The target is a DUF721 domain-containing protein from a Thermotogota bacterium.

Target sequence: MKRFSEVLDSLSFKNSVYEQLRVRMALEHWKDIAGDALARHSKFHDFAHGVLYFCCDDPLWLSEASFLKTQLISRINAVLGKELVKDIKFRRCRSD

Starting nanobody, numbered sequentially along the chain: QVQLVESGGGPVEAGGSLRLSCAASGRTSSIYDLAWFRQAPGKEREFLSVLRWADNKTSIADSVKGRFTMSRDPAKITVYLQMNGLKPEDTAVYYCAANYLALRSGFIKARYVDDWGQGTQVTVSS

This is the structural model for those sequences.
């Protein structure tokens, strides 16, 4: 028999997977949300704990992105129909 | 995406006037700013003016201040560039541009533009 905390953890995990899927589907429209200029220089990496993670390969855009967070969050959540995204973080894309 | 179509270019004599139009279609609700740029042969695209759609606030580059004016038709997603006192150095391809995001700068650089029009040629003869 699962303990109550284990049941809550399982439900939280399923909700997190659902939220991850919804966000990934919304970001298929990233170019329409962010515009072509930022979209050409940015790439989605992950969504966890309400935070969207992007990398950006242009230092000038990386500098601007911190001032765009509120707009981007608002547009993404409007596409989702729900306030799932709380923050966005941009960092330099790593070359592999 | 937003499609931008410029019109109203052509030949004009020095001292003359032209009014350029830019009609926007497609996902026009994405537009935050509409702007005019120009590009003379062998030069980079030069910012001329920007209009914020929501409040009709405009800015104009010092190089054309007093001669060029930007305006809009609120009944359709269309902006205008009224060009007076035209000089041969105003000869260029004039581009309409759209930005989706509010950038910190009130001055728009070409590298931050999200959608460009095809451009319209203005040729000023003496």
């Amino acid at each position: 028999m699962k303990r109550f905390s284990e049941v809550l953890d399982s439900l939280s995990f399923k909700n997190s997977v659902y939220e991850q899927l919804r966000v990934r589907m919304a970001l298929e429209h990233w170019k329409d949300i962010a515009g072509d200029a930022l979209a050409r220089h940015s790439k989605f990496h992950d969504f966890a704990h309400g935070v969207l993670y992007f990398c950006c390969d242009d230092p000038l855009w990386l500098s601007e992105a911190s001032f765009l967070k509120t707009q981007l969050i608002s547009r993404i959540n409007a596409v989702l129909g729900k306030e799932l995204v709380k923050d966005i973080k941009f960092r330099r894309c790593r070359s592999d | 995406q937003v499609q931008l179509v410029e019109s109203g270019g052509g030949p004009v004599e020095a001292g003359g006037s032209l009014r350029l139009s830019c009609a926007a279609s497609g996902r026009t609700s994405s537009i935050y700013d509409l702007a005019w740029f120009r590009q003379a042969p062998g030069k980079e695209r030069e910012f001329l003016s920007v209009l914020r759609w929501a409040d009709n606030k405009t800015s104009i580059a010092d190089s054309v201040k007093g001669r060029f004016t930007m305006s809009r038709d609120p009944a359709k997603i269309t902006v205008y560039l009224q060009m007076n006192g035209l000089k041969p150095e105003d000869t260029a391809v004039y581009y309409c541009a759209a930005n989706y995001l509010a950038l910190r700068s009130g001055f728009i650089k070409a590298r931050y533009v999200d959608d460009w029009g095809q451009g319209t040629q203005v040729t000023v003869s003496s």

All structures and outcomes here are computed, so they reflect predicted interface quality and not measured affinity.

What does R104D do to the starting design? In the nanobody's CDR3 loop, R104 forms a salt bridge with target E64 and lies against target F67.

Result: The design scores below the start, which remains the current lead. The model cannot place it reliably. Aspartate probably turns an attraction to E64 into a repulsion.

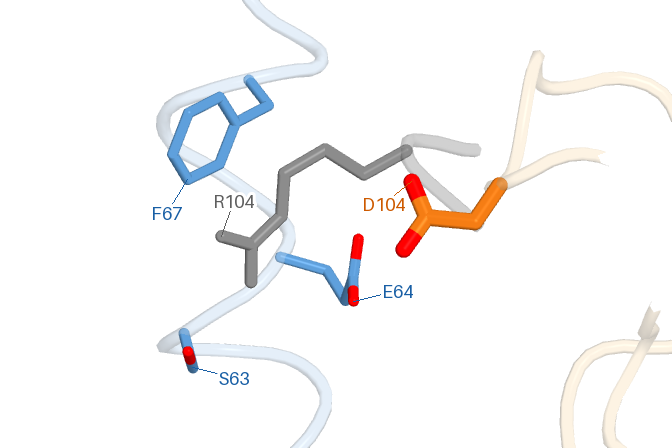
R104D, overlaid on the earlier pose near target E64 and F67, with the old side chain gray, the new one orange and target residues blue. These views use one predicted model apiece and draw its polar contacts as dashes; some don't hold up in repeat predictions, and the text doesn't count them.

How does R104F fare, trading the same arginine's contacts with target E64 and F67 for an aromatic ring?

Result: Predicted affinity is lower, and the binding geometry is uncertain. A ring might suit F67, but it offers the acidic E64 no partner, which may matter more.

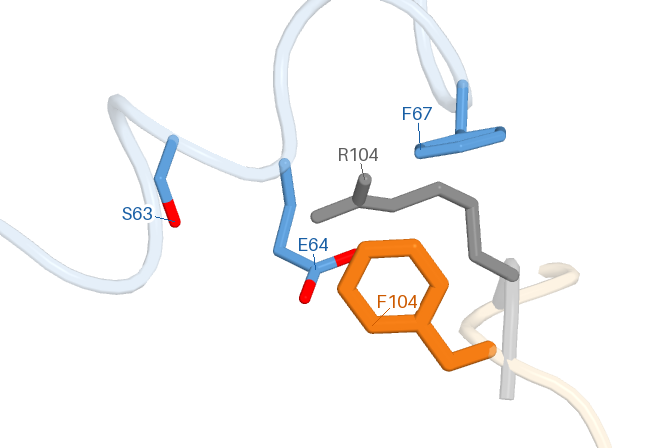
R104F beside target S63, E64 and F67.

What follows from Y112H+D114E, both in CDR3? Y112 rests against target W61 and E64. D114 touches target G35 and hydrogen-bonds to the backbone of target D36 and A37.

Result: This pair scores below the current lead, with no dependable placement. Histidine offers less nonpolar surface, and glutamate may overshoot the backbone groups that aspartate reaches. Either could be responsible.

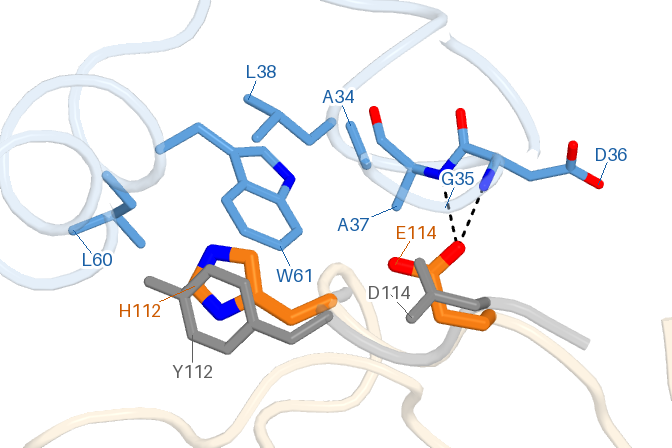
Y112H+D114E with target G35, D36, A37, L60 and W61.

What about Y112F alone, which removes the hydroxyl from the ring touching target W61 and E64?

Result: Predicted affinity is higher, and this design becomes the current lead. F112 keeps both contacts and adds target L60. A fully nonpolar ring likely sits more comfortably against leucine and tryptophan.

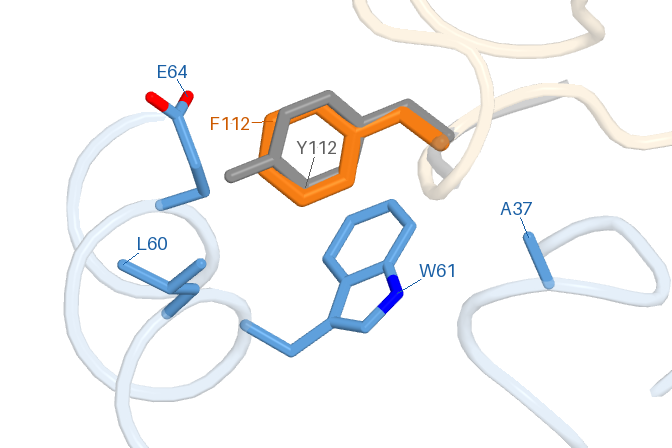
Y112F beside target L60, W61 and E64.

How does S30Q+L101T+V113F compare? S30, in CDR1, grazes target D32 and R75. In CDR3, L101 nestles against target A34, L68 and L72, while V113 just brushes target A37.

Result: The design scores far below the current lead and has no trustworthy docked structure. A short, polar threonine may fill the hydrophobic site of L101 poorly, though the other two mutations could contribute.

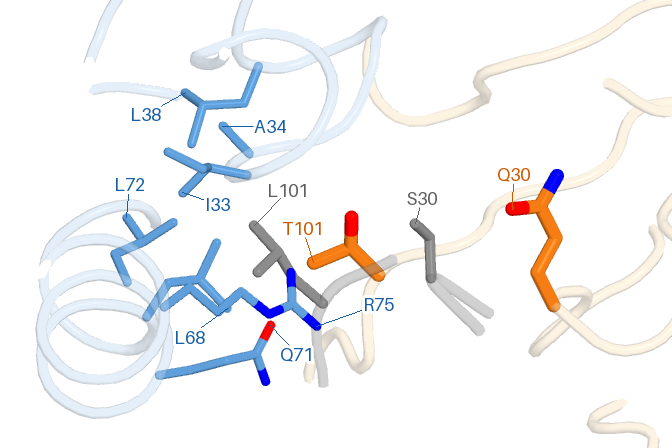
L101T and S30Q with target A34, L68, L72 and R75.

What is the effect of Y100S+R111T in CDR3? Y100 lies against target D32 and G35 and has a backbone hydrogen bond with target R75. R111 makes a salt bridge with target D58 and touches target L60.

Result: The pair scores above the current lead and replaces it. S100 gives up the ring's contacts but keeps the R75 bond. T111 hydrogen-bonds to D58, still touches L60 and adds a backbone hydrogen bond with target W61.

Nearby, binder L101 trades target L72 for W61, binder L103 reaches target E64, and binder R104 gains a backbone hydrogen bond with E64. Smaller side chains may let the loop settle differently, but neither mutation can be credited alone.

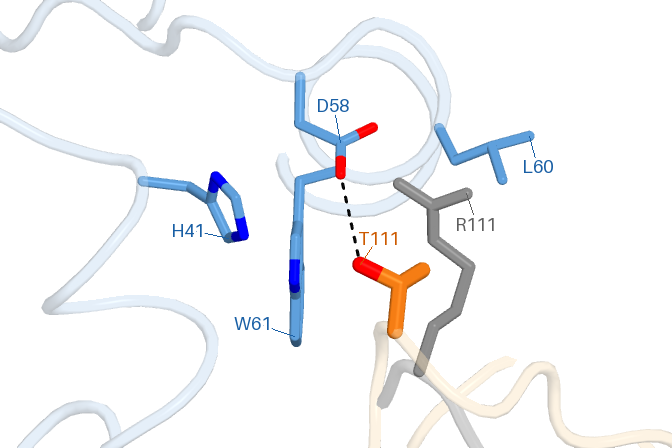
R111T with target H41, D58, L60 and W61.

Where does R27F+L101Q+V113L land? R27, in CDR1, forms a salt bridge with target D32. L101 now contacts target A34, L38, W61, L68 and Q71, and V113 only skims target A37 and R40.

Result: Predicted affinity is much lower, and the model finds no convincing arrangement. Placing a polar amide in the mostly hydrophobic site of L101 is a plausible cause, as is removing the charge at position 27.

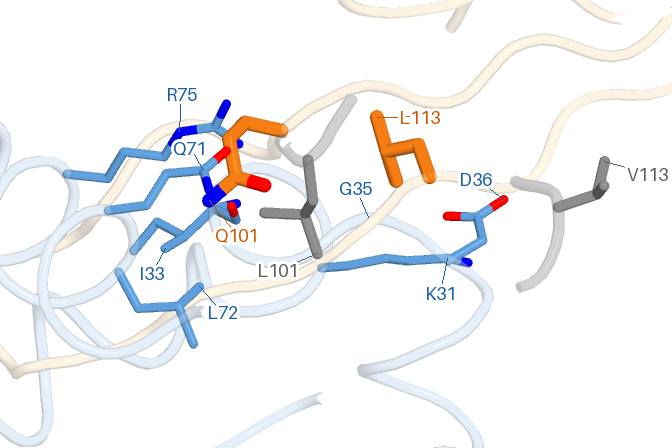
L101Q and V113L, overlaid on the earlier pose near target G35, D36, Q71 and L72.

What happens with R104K+F107M+T111G, all in CDR3? R104 touches target F67 and engages target E64 through packing, a salt bridge and a backbone hydrogen bond. F107 has no consistent target contact. T111 hydrogen-bonds to target D58, touches L60 and has the backbone bond with W61.

Result: The current lead passes to this design, whose predicted affinity is higher. K104 keeps F67 and the backbone bond with E64, but not the salt bridge. M107 has no consistent contact, G111 only grazes target A37 and W61, and binder L103 loses target L68. The contacts do not explain the gain, and no single mutation is isolated.

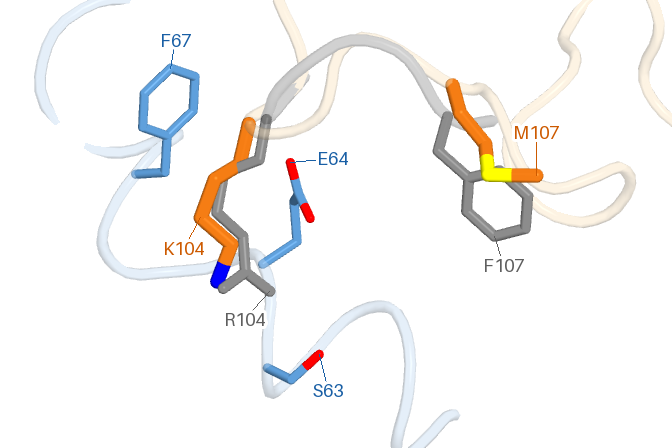
R104K and F107M with target S63, E64 and F67.

How does R27Y+L101Q+F112R score? R27 touches target D32 and pairs with its charge. L101 sits among target A34, L38, W61, L68 and Q71, and F112 leans on target L60 and W61.

Result: It falls far below the current lead, and its position on the target is unresolved. Two hydrophobic contact residues become polar or charged at once, which probably costs packing around W61. Losing the D32 salt bridge may add to that.

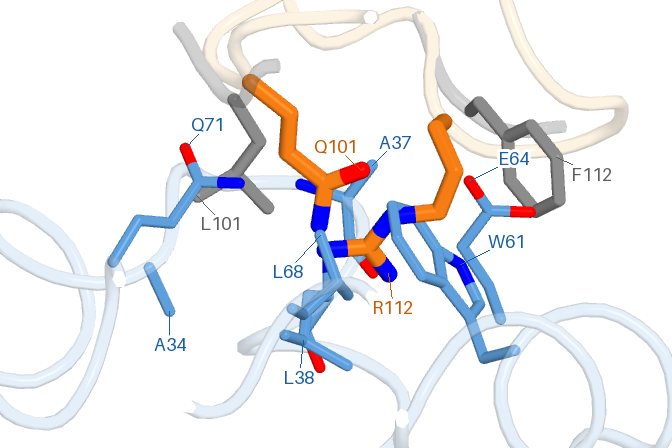
L101Q and F112R, overlaid on the earlier pose near target L38, W61, E64 and L68.

Does K57T matter, given that K57 lies in CDR2 and has no consistent contact with the target?

Result: The design scores below the current lead. T57 makes no lasting contact either, so the interface contacts leave the drop unexplained.

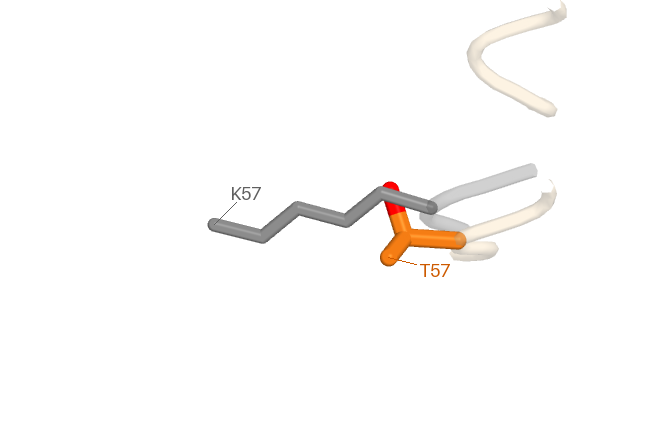
K57T, with no target residue close enough to draw.

And what of N56G, at the neighboring CDR2 position, which also lacks a stable target contact?

Result: Predicted affinity is higher, making this the current lead. G56 forms no persistent contact to account for the gain. Glycine allows backbone angles that other residues disfavor, so an effect on loop shape is possible.

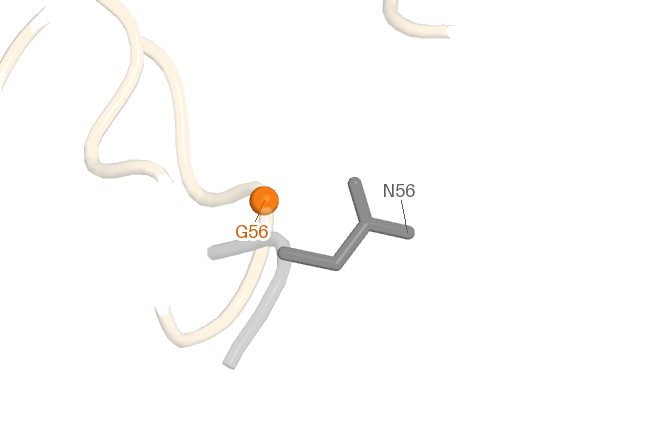
N56G, with no target residue within drawing range.

What does K104L do? K104 lies against target F67 and has a backbone hydrogen bond with target E64.

Result: Predicted affinity is much lower, with no reliable binding mode. Leucine joins aspartate and phenylalanine in scoring below a basic residue here. The site seems to favor a long, positive side chain near E64, even without a persistent salt bridge.

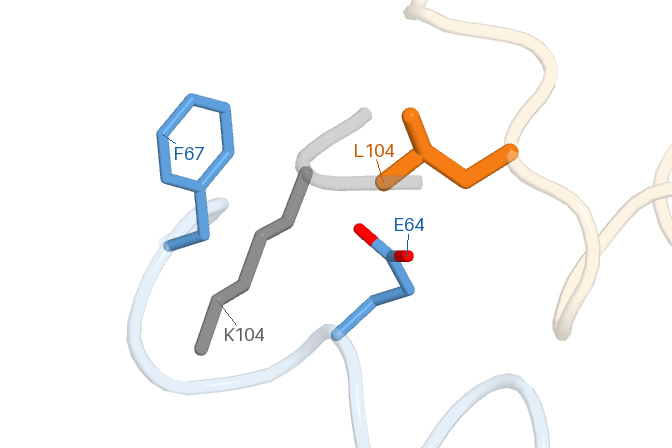
K104L, overlaid on the earlier pose beside target E64 and F67.

How does S100T+I108Y+A110E fare in CDR3? S100 has a backbone hydrogen bond with target R75, while I108 and A110 make no regular target contact.

Result: The design scores far below the current lead. T100 keeps the R75 bond and adds contacts with target A34 and G35. Y108 and E110 make no regular contact, and binder K109, between them, loses target L60. The loop may be disturbed, and the added contacts evidently do not compensate.

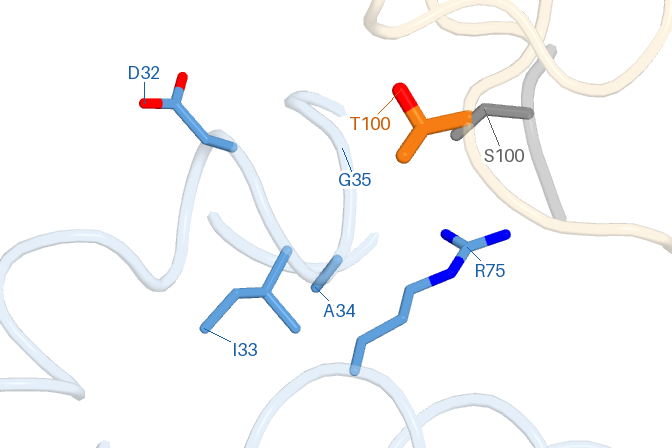
S100T with target A34, G35 and R75.

What comes of K104P+G111P+F112Y? K104 touches target F67 and has its backbone bond with E64. G111 has a backbone hydrogen bond with target W61 in the current lead, and F112 contacts target L60, W61 and E64.

Result: Predicted affinity is far lower, and the complex cannot be modelled with confidence. Proline restricts the backbone and lacks an amide hydrogen, so it could disrupt either bond. The design also removes the charge at 104 and reverses the favorable Y112F mutation.

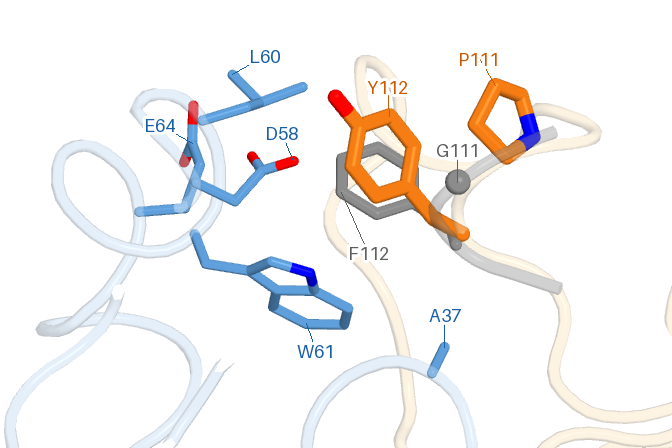
F112Y and G111P with target D58, L60, W61 and E64.

How does L101M+G111S+D114W compare? L101 fills the site formed by target A34, L38, W61, L68 and Q71. G111 has its backbone bond with W61, and D114 touches target G35 while hydrogen-bonding to the backbone of D36 and A37.

Result: This combination scores well below the current lead and yields no credible placement. Methionine and serine are modest changes, so replacing a small carboxylate with bulky tryptophan is the likeliest cause, though it is not tested alone.

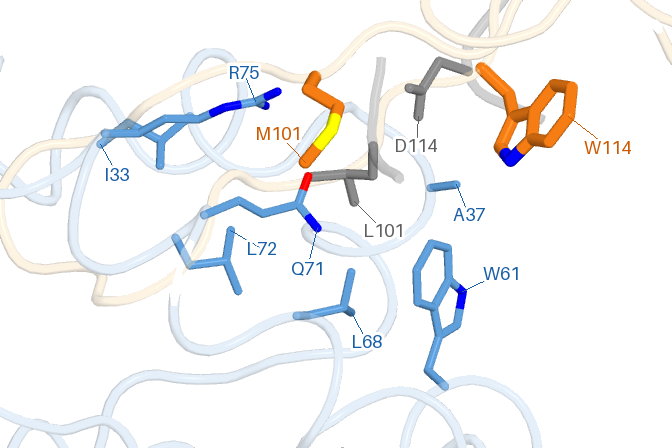
L101M and D114W, overlaid on the earlier pose near target A37, W61, L68 and Q71.

What does I108Y do on its own, at a CDR3 position with no consistent target contact?

Result: Predicted affinity is much lower. Y108 does not engage the target, but binder L103 loses its contact with target E64. Isoleucine may help shape the loop, and this mutation could account for much of the drop with S100T+I108Y+A110E.

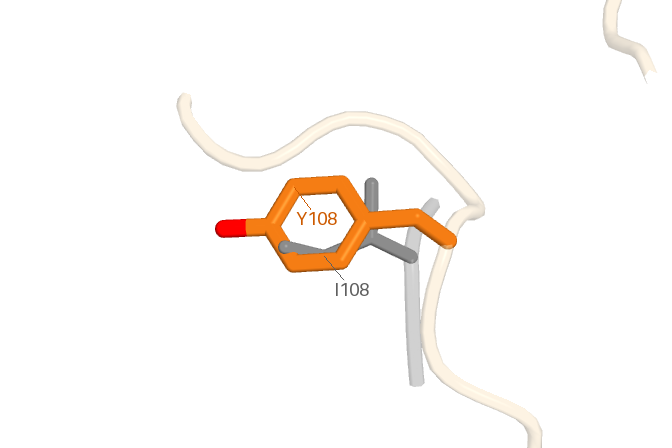
I108Y, with no target residue near enough to show.

What is the effect of S105R? In CDR3, S105 hydrogen-bonds to target E64 through both its backbone and its side chain.

Result: The design scores far below the current lead. R105 holds no lasting target contact, binder L103 loses E64, and binder D115 ends up near the like-charged target D36. Arginine could pair with glutamate in principle, but this position seems to need the short reach of serine's hydroxyl.

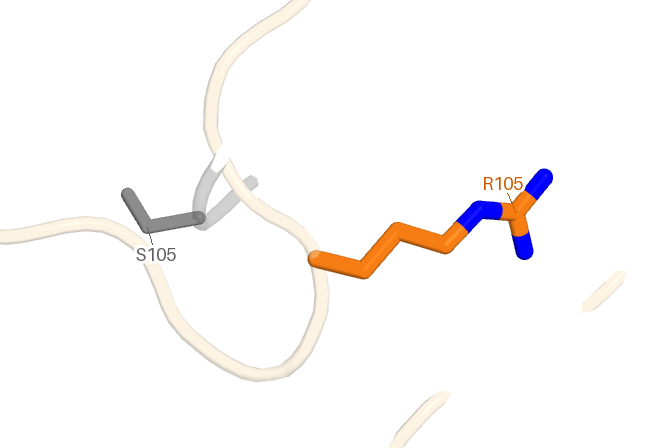
S105R, with the old binder overlaid on the new pose and no target residue close enough to draw.

What happens with D114L? D114 lies against target G35 and hydrogen-bonds to the backbone of target D36 and A37.

Result: Predicted affinity is much lower, and the model cannot settle on a bound structure. Leucine is similar in size but cannot accept hydrogen bonds. Together with the glutamate and tryptophan designs, this suggests that both the carboxylate and its short reach matter.

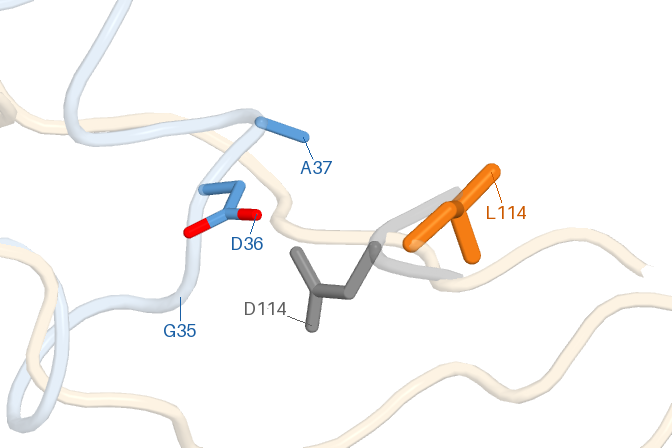
D114L, overlaid on the earlier pose beside target G35, D36 and A37.

The best design overall carries N56G+Y100S+R104K+F107M+R111G+Y112F. It scores far above the start, and its predicted interface is moderately confident.

Final sequence: QVQLVESGGGPVEAGGSLRLSCAASGRTSSIYDLAWFRQAPGKEREFLSVLRWADGKTSIADSVKGRFTMSRDPAKITVYLQMNGLKPEDTAVYYCAANSLALKSGMIKAGFVDDWGQGTQVTVSS

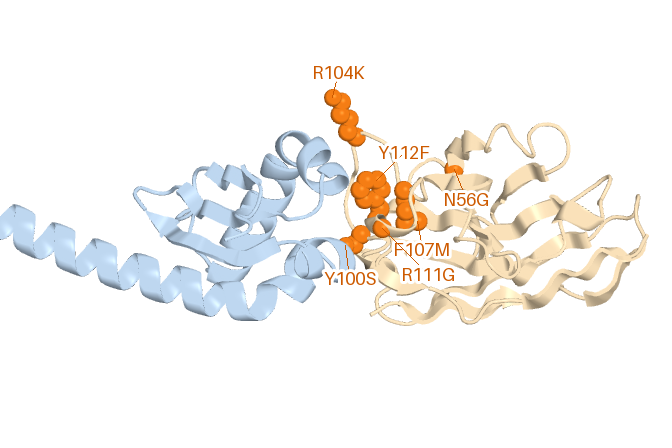
The final complex, with the target pale blue, the binder pale orange and side chains that differ from the start as orange spheres.

The predictions favor a binder whose CDR3 covers the target's helical surface around W61. Leucine at 101 contacts target A34, L38, W61, L68 and Q71, supported by binder L103 against W61 and E64. Every design replacing L101 scores far lower, although each also carries other mutations. At 112, phenylalanine is preferred to tyrosine against target L60 and W61.

Polar contacts frame this patch. The models favor lysine or arginine at 104 beside target E64 and F67, serine at 105 to hydrogen-bond with E64, and aspartate at 114 for the backbone of target D36 and A37. Binder positions 100, 102 and 111 make backbone hydrogen bonds with target R75, Q71 and W61, respectively, and small residues at 100 and 111 feature in the higher-scoring designs.

The predictions argue against polar residues at 101 and 112, acidic or hydrophobic ones at 104, arginine at 105 and hydrophobic ones at 114. Positions without steady contacts matter too: they favor glycine at 56, and keeping lysine at 57 and isoleucine at 108.